# Side-chain swaps in a nanobody against SixA

The target is SixA, a phosphohistidine phosphatase from Pseudomonas.

Target sequence: MRLWLLRHGQAGPYVHTGDHLRELTERGRQEALHAAGHLLGEELDAILVSPYVRAQQTADLVHGALGRAAALITLDGITPDDDPREALRVLAERRERNLLVVSHQPLLGALAGLLVHGHLQQPVVFNTATLALLEGEMPLAGLMDLRALHHPPSH

Starting nanobody, numbered sequentially along the chain: EVQLVESGGGLVQPGGSLTLSCAASGFTSSFHIMAWYRQAPGKKRELVAGIDSDGVIGYMDSVKGRFTISRDNAKNSVYLQMNSLRAEDTAVYYCATGLFIGGIKEKVWGQGTLVTVSS

In silico complex, binder last:
């Protein structure tokens, strides 16, 4: 199994109507397209994405850049403050062999660390639009290896 | 040092049941995955089921609904209940765990226990 983890691109400041409605900046859009460059040539089976607007926008840019072949699926349990153990349980039920997850910190760093180390004490660092590749037989705690970590270029 | 000892293998008829046990020793922490692998003659070793330190469980599709993995942290043991056994389940079954040793991820294996499903 190949599991790609992508943090959304840079987003604008908090809006009074809710954090979940924050949108990508222009830099955030460019970051998302840059991350999509690392996915060219991948045959993704699905893209799982947080319902938050900035994650949806990131996933849509990546999806479009890859030719829209993968299923694009909104997943409620991968918002910033969701439990990484519950997110792992949801991923353990998936059958896709090549899967992209578009989500947030602190969830993604905790989830990646859990999958690689088997515990929550060494989270992986995700900047906006950081893309990680994990590989392993199943998405269980401690059963995956971190193969690549692609940070966006600094401004 | 972590050591793993499997037991419970044997000869069973199709449709039968077996329970495999794995006794682990030498852990200094409960933060580790326990897994069962199997290797049929002429095939690669494959993951059958895993259970992490938080109790999250995964199964390969061919055993889902027939096999149940569980763990008893007080006994440092992991179990594989195998029901509705088929000829294709014939293999050597290995208990395994993942460890960090000096910042490098290592897998520790038991010696294996043979399961034969035959009429």
């Amino acid at each position: 199994m190949r599991l790609w983890l992508l943090r959304h691109g840079q987003a604008g400041p908090y809006v009074h109507t809710g954090d979940h409605l924050r949108e990508l900046t222009e830099r955030g859009r460019q970051e998302a397209l840059h991350a999509a460059g690392h996915l060219l040539g991948e045959e993704l089976d699905a893209i799982l994405v947080s319902p938050y607007v900035r994650a949806q926008q990131t996933a849509d840019l990546v999806h479009g850049a890859l030719g829209r072949a993968a299923a694009l699926i909104t997943l409620d349990g991968i918002t910033p403050d969701d439990d990484p153990r519950e997110a792992l349980r949801v991923l353990a039920e998936r059958r896709e062999r090549n899967l992209l997850v578009v989500s947030h910190q602190p969830l993604l760093g905790a989830l990646a660390g859990l999958l690689v180390h088997g515990h929550l004490q060494q989270p992986v660092v995700f900047n906006t639009a950081t893309l990680a590749l994990l590989e392993g037989e199943m998405p269980l705690a401690g059963l995956m290896d971190l193969r690549a970590l692609h940070h966006p270029p600094s401004h | 040092e972590v050591q793993l000892v499997e037991s419970g293998g044997g000869l069973v008829q199709p449709g039968g049941s077996l329970t495999l046990s794995c006794a682990a020793s030498g852990f200094t922490s409960s933060f580790h995955i326990m897994a069962w692998y199997r290797q049929a003659p002429g095939k690669k070793r494959e993951l059958v089921a895993g259970i992490d330190s938080d109790g999250v469980i995964g199964y390969m599709d061919s055993v889902k609904g027939r096999f149940t993995i569980s763990r008893d942290n007080a006994k440092n043991s992991v179990y594989l209940q195998m029901n509705s056994l088929r000829a294709e389940d014939t293999a050597v079954y290995y208990c395994a765990t993942g460890l960090f040793i000096g910042g490098i991820k290592e897998k520790v294996w038991g010696q294996g226990t043979l399961v034969t499903v035959s009429s």

All structures and binding outcomes here come from a prediction model, and none is measured.

## CDR3 and CDR2 at the target's helices

What happens when F100->Q replaces an aromatic ring in the binder's CDR3 with an amide?

Result: Predicted binding is about the same. F100 rests against target V116 and H117, whereas glutamine hydrogen-bonds to H117. Elsewhere, binder V56 picks up target L140. The new contacts seem to be an even trade for the old, and the starting sequence remains the working design.

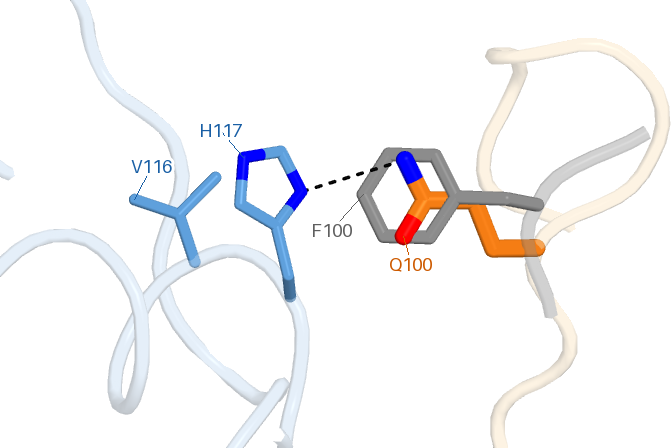
F100->Q beside target V116 and H117, with the old side chain gray, the new one orange and target residues blue. The close-ups each come from a single predicted structure, whose polar contacts are dashed; only those that persist from model to model count as bonds in the text.

How does the binder fare with D54->G, which removes an acidic side chain from CDR2?

Result: This is a predicted gain. D54 lies against target R85 and forms a salt bridge with it. Glycine gives that up but keeps the backbone hydrogen bond to target R89. Meanwhile, binder S53 gains a hydrogen bond to the backbone of target G118, and binder V56 reaches target L140. Glycine's flexibility may let the loop settle in a way that outweighs the salt bridge. This mutant becomes the working design.

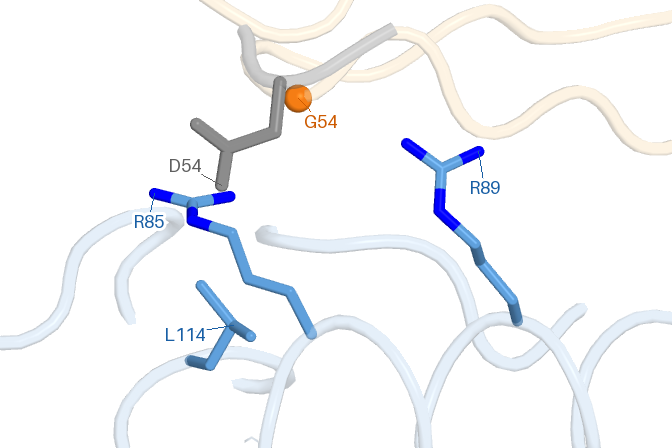
D54->G with target R85, R89 and L114.

What does a larger ring do in CDR3, with F100->W?

Result: The prediction hardly moves. In the working design, F100 contacts only target H117, and tryptophan reaches V116 as well. The extra surface brings no evident benefit, so F100 stays.

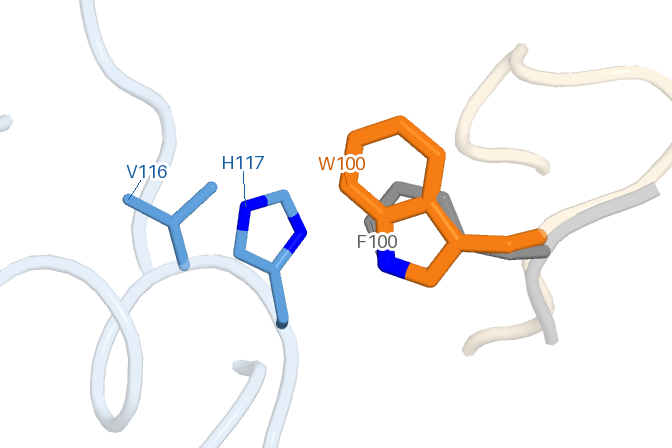
F100->W next to target V116 and H117.

## The CDR2 strands facing target M138 and L140

Suppose G58->Y puts a ring on a CDR2 glycine: what follows?

Result: A large predicted loss follows. G58 only grazes target M138 and L140, and with tyrosine there the model cannot place the binder reliably. A glycine with little contact may still mark a spot where the proteins come too close for a bulky side chain.

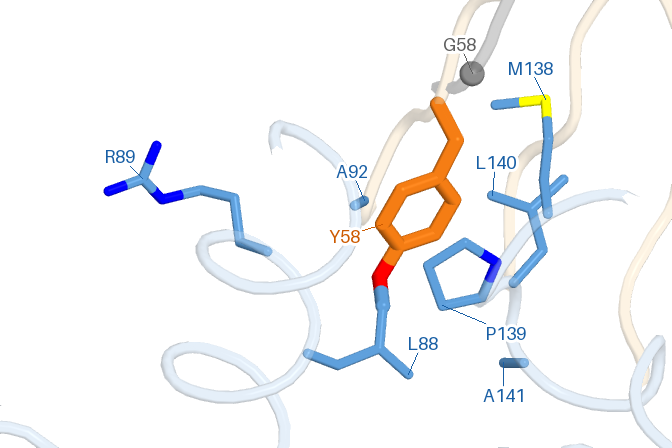
G58->Y among target residues including A92, M138, P139 and L140.

How does the same swap play out at another CDR2 glycine, G50->Y?

Result: The predicted loss is again large. G50 lightly brushes target L140, and the mutant has no dependable bound structure from which to read contacts. Crowding against the target is a plausible cause. Both glycines are kept.

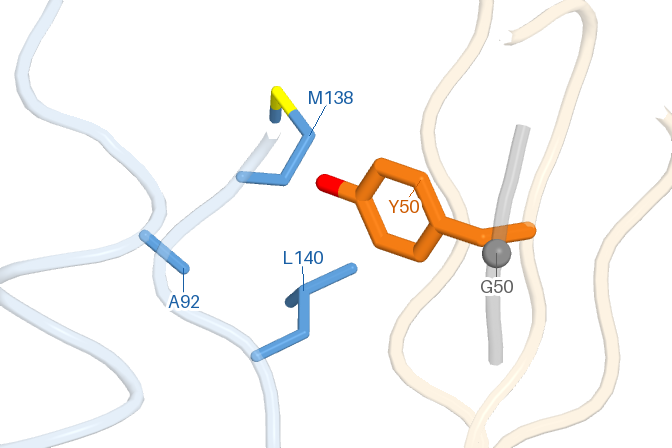
G50->Y with target A92, M138 and L140.

What about branched hydrophobic residues in CDR2, with G58->I and Y59->V together?

Result: The pair gives a large predicted loss. Before the swaps, G58 skims target M138 and L140, and binder Y59 skims M138. Afterwards the binder's position is uncertain. The outcome fits a shortage of room at 58, although the missing tyrosine at 59 could also matter.

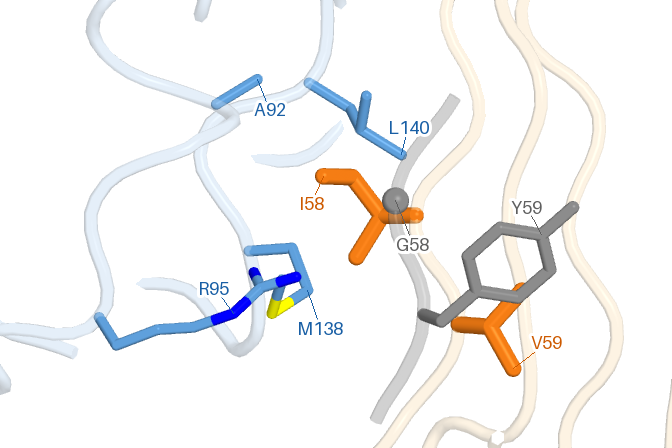
G58->I and Y59->V near target A92, R95, M138 and L140.

And if the smaller G58->S is combined with F100->Y in CDR3?

Result: This too is a large predicted loss. G58 starts out at the edge of target M138 and L140, with binder F100 against target H117, but the mutant yields no trustworthy complex. Since position 100 accepts both glutamine and tryptophan, serine at 58 is the likelier cause, though neither swap is tested alone. The working design still carries only D54->G.

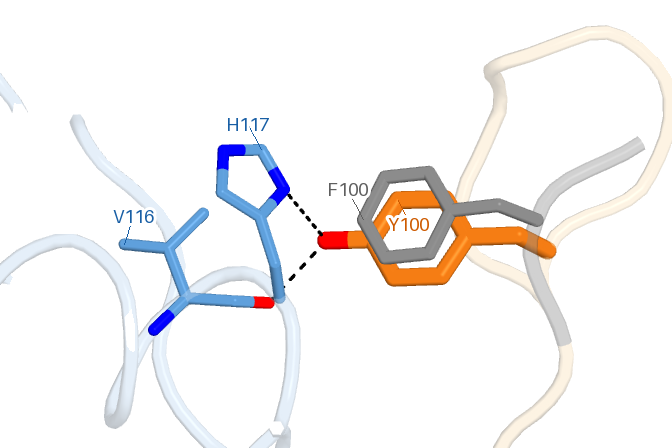
F100->Y beside target V116 and H117.

## The CDR2 turn near target G118 and A141

What comes of exchanging a small hydroxyl for an indole ring, S53->W?

Result: The model predicts a loss. Serine hydrogen-bonds to the backbone of target G118, while tryptophan finds no lasting partner. Binder F31 gains contact with target H119, which apparently does not compensate. A larger side chain does not necessarily make more contact.

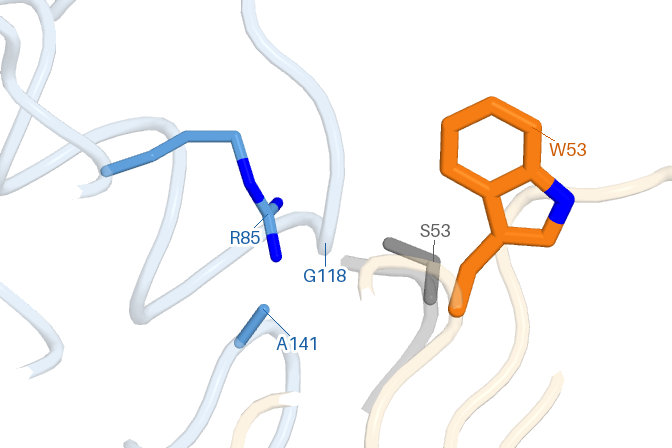
S53->W with target R85, G118 and A141.

One residue earlier in the binder, what is the effect of D52->T?

Result: It brings a large predicted loss. D52 sits against target A141 and hydrogen-bonds to its backbone. With threonine, the model finds no convincing way to dock the binder. Threonine is also small and polar, so aspartate's particular shape or charge may be what counts.

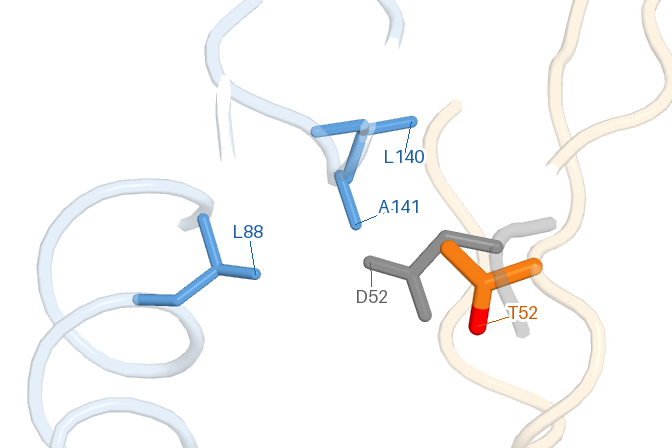
D52->T near target L88, L140 and A141.

What if D52->R reverses that charge, alongside Y59->L?

Result: Together they produce a large predicted loss. The swaps replace the aspartate that holds target A141 and the tyrosine that brushes target M138, and the resulting complex is too uncertain to interpret. The threonine mutant suggests that losing D52 could be enough, but the share due to Y59->L is unknown. None of these swaps is carried forward.

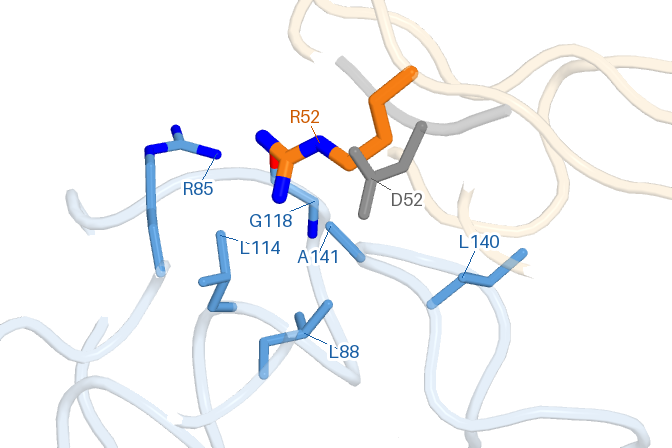
D52->R laid onto the working design's pose, with target residues including R85, L140 and A141.

## CDR3 near target H117 and G142

How does predicted binding respond when F100->S shrinks the CDR3 ring to a serine?

Result: It is essentially unchanged. Serine still touches target H117, as phenylalanine does, and adds a hydrogen bond to it. With glutamine, tryptophan and serine all comparable to phenylalanine, this position appears permissive in both size and polarity. F100 is retained.

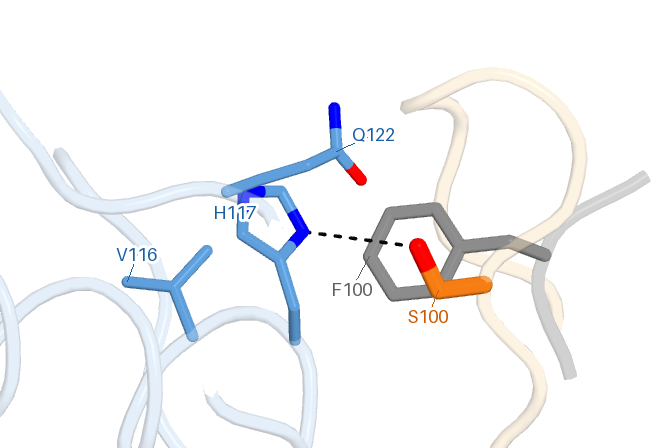
F100->S with target V116, H117 and Q122.

What does G98->V do, adding a small branched side chain to CDR3?

Result: The predicted gain is large. G98 has no consistent contact with the target, and valine just reaches target G142 and L143. Binder K107 also recovers a salt bridge to target E137 that is present in the starting design. Valine's light touch hardly explains so large an effect, so it may act by steadying the loop, since it allows fewer backbone shapes than glycine. G98->V joins D54->G in the working design.

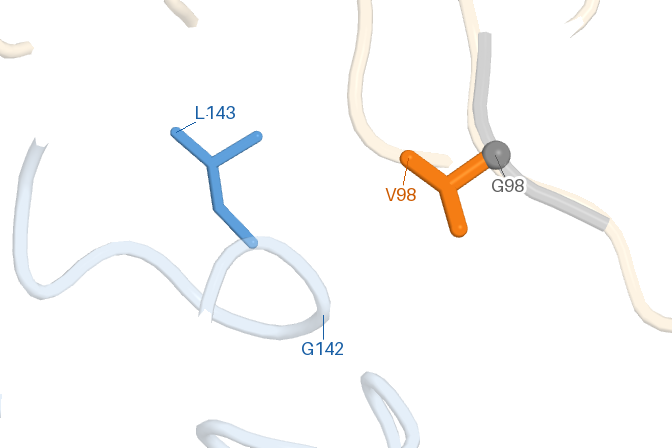
G98->V beside target G142 and L143.

Where does pairing V56->I in CDR2 with K105->Y in CDR3 lead?

Result: It leads to a large predicted loss. V56 nestles against target L88, R89 and L140. K105 hydrogen-bonds to the backbones of target V116, G142 and M144 and forms a salt bridge with target D145. The mutant cannot be placed with confidence. Tyrosine cannot reproduce a compact positive group surrounded by oxygens, which makes it the stronger suspect, but isoleucine may contribute. Neither swap is kept.

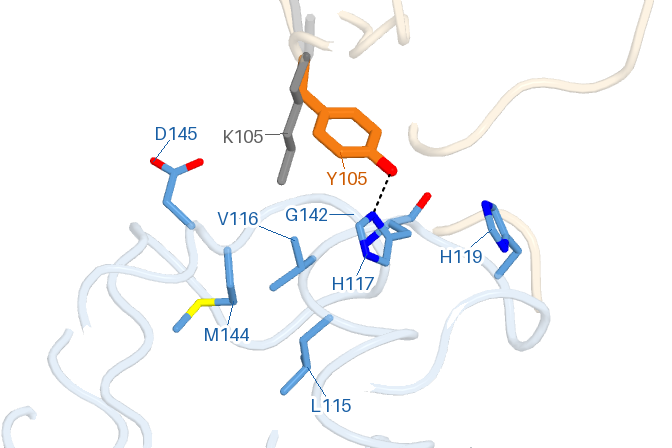
K105->Y among target residues including V116, G142, M144 and D145.

## Across CDR2, from target G118 to M138

How does a long, positively charged side chain fare in the binder with S53->R?

Result: The swap is a predicted loss. Serine's hydrogen bond to target G118 disappears, and arginine makes no stable contact of its own. Binder D52 also loses its bond to the backbone of target A141, and binder V56 loses target L140. Although binder H32 now meets target G118 and H119, CDR2 seems less well seated.

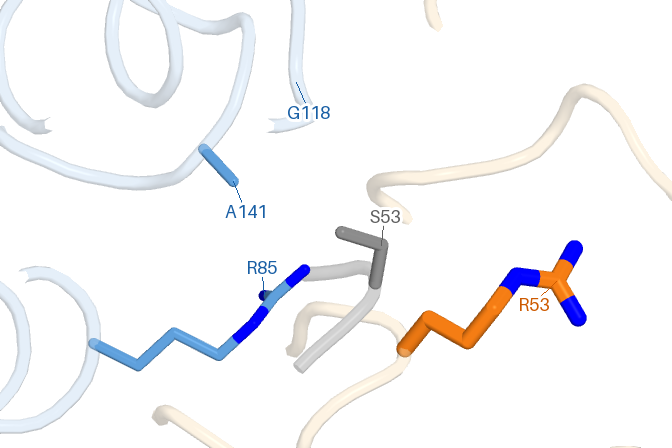
S53->R near target R85, G118 and A141.

What happens when G58->L sets a binder leucine opposite the target's hydrophobic M138 and L140?

Result: A large loss is predicted. Where glycine only grazes those residues, leucine presses against target A92, M138, P139 and L140, and binder Y37 gains a hydrogen bond to target E137. These contacts look favorable and do not explain the outcome. Every mutant with a side chain at 58 fares much worse, suggesting that the site needs glycine's small size or backbone freedom.

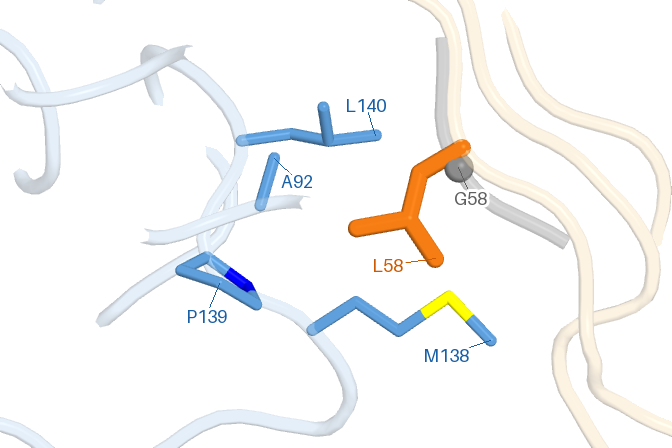
G58->L with target A92, M138, P139 and L140.

What about enlarging the binder's nearby valine, V56->Y?

Result: This gives a predicted loss. Tyrosine keeps valine's contacts with target L88, R89 and L140 and adds A92, so no missing contact accounts for it. The ring may fit less comfortably against the helix than a compact side chain does. The working design keeps V56.

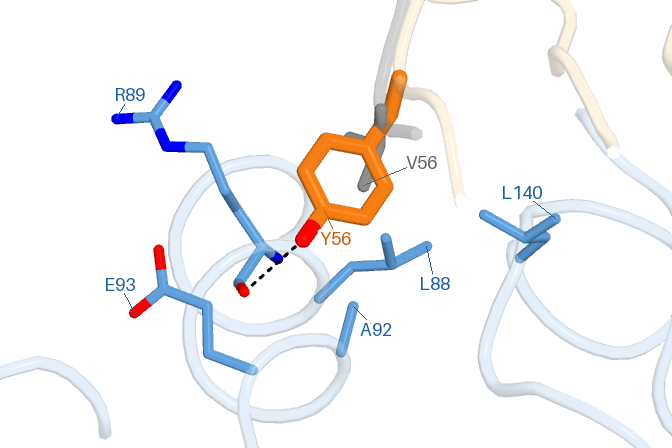
V56->Y beside target L88, R89, A92, E93 and L140.

How do S29->F in CDR1 and S53->N in CDR2 perform together?

Result: They yield a predicted gain. Neither serine nor phenylalanine at 29 has a persistent target contact. Asparagine at 53 preserves the hydrogen bond to the backbone of target G118, which tryptophan and arginine both lose, and binder Y37 regains its bond to target E137. A short polar residue appears to suit position 53, but the gain cannot be assigned to either swap alone. Both enter the working design.

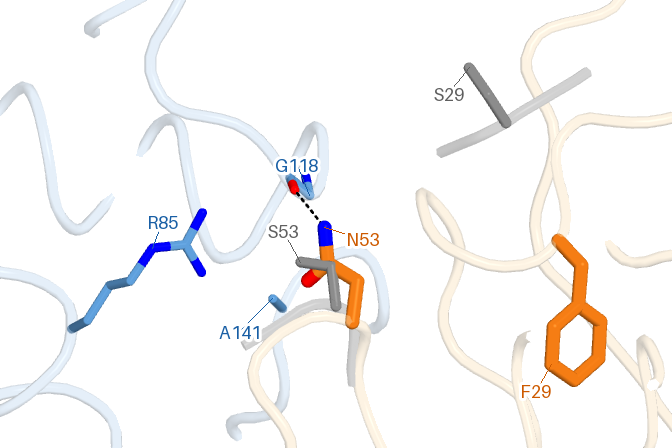
S53->N and S29->F, with target R85, G118 and A141.

What does the binder's CDR2 make of an indole ring at G50->W?

Result: The outcome is a large predicted loss. Glycine makes only glancing contact with target L140, and the tryptophan mutant has no reliable bound arrangement. As with tyrosine here, there is probably too little room for a ring, so G50 stays.

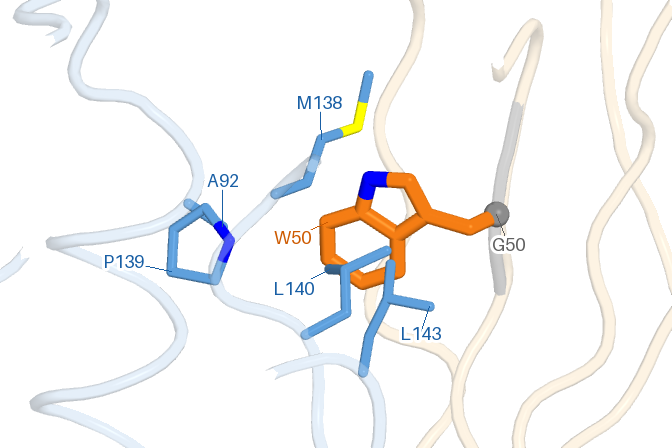
G50->W laid onto the working design's pose, with target residues including M138, L140 and L143.

## The whole interface

The best design overall carries S29->F, S53->N, D54->G and G98->V. It shows a large predicted gain over the start, and its interface is modelled with confidence.

Final sequence: EVQLVESGGGLVQPGGSLTLSCAASGFTFSFHIMAWYRQAPGKKRELVAGIDNGGVIGYMDSVKGRFTISRDNAKNSVYLQMNSLRAEDTAVYYCATVLFIGGIKEKVWGQGTLVTVSS

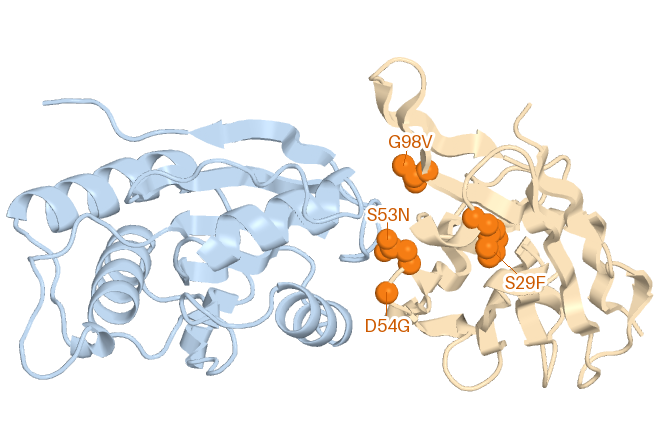
The whole final complex, with the target pale blue, the binder pale orange and the side chains that differ from the start as orange spheres.

The predictions favor a binder that covers the target's M138 to L143 loop and the neighboring helix with aliphatic side chains. Binder I33 meets target L140 and L143, binder L47 meets target E137 and M138, and binder V56 spans target L88, R89 and L140.

Around that patch, they favor polar groups that reach the target's backbone: aspartate at binder position 52 for A141, asparagine or serine at 53 for G118, and lysine at 105 for V116, G142 and M144. Binder K105, K107 and D61 form salt bridges with target D145, E137 and R95 respectively, and binder Y37 hydrogen-bonds to E137, though none of these residues is varied alone. Binder K64 lies near the like charge of target R95, with an untested effect.

In the binder's loops, the predictions prefer glycine to aspartate at 54 and valine to glycine at 98, while position 100 accepts varied side chains. They argue against rings at 50 and 56, long or bulky residues at 53, replacing D52, and adding a side chain at 58, even one that makes new contacts.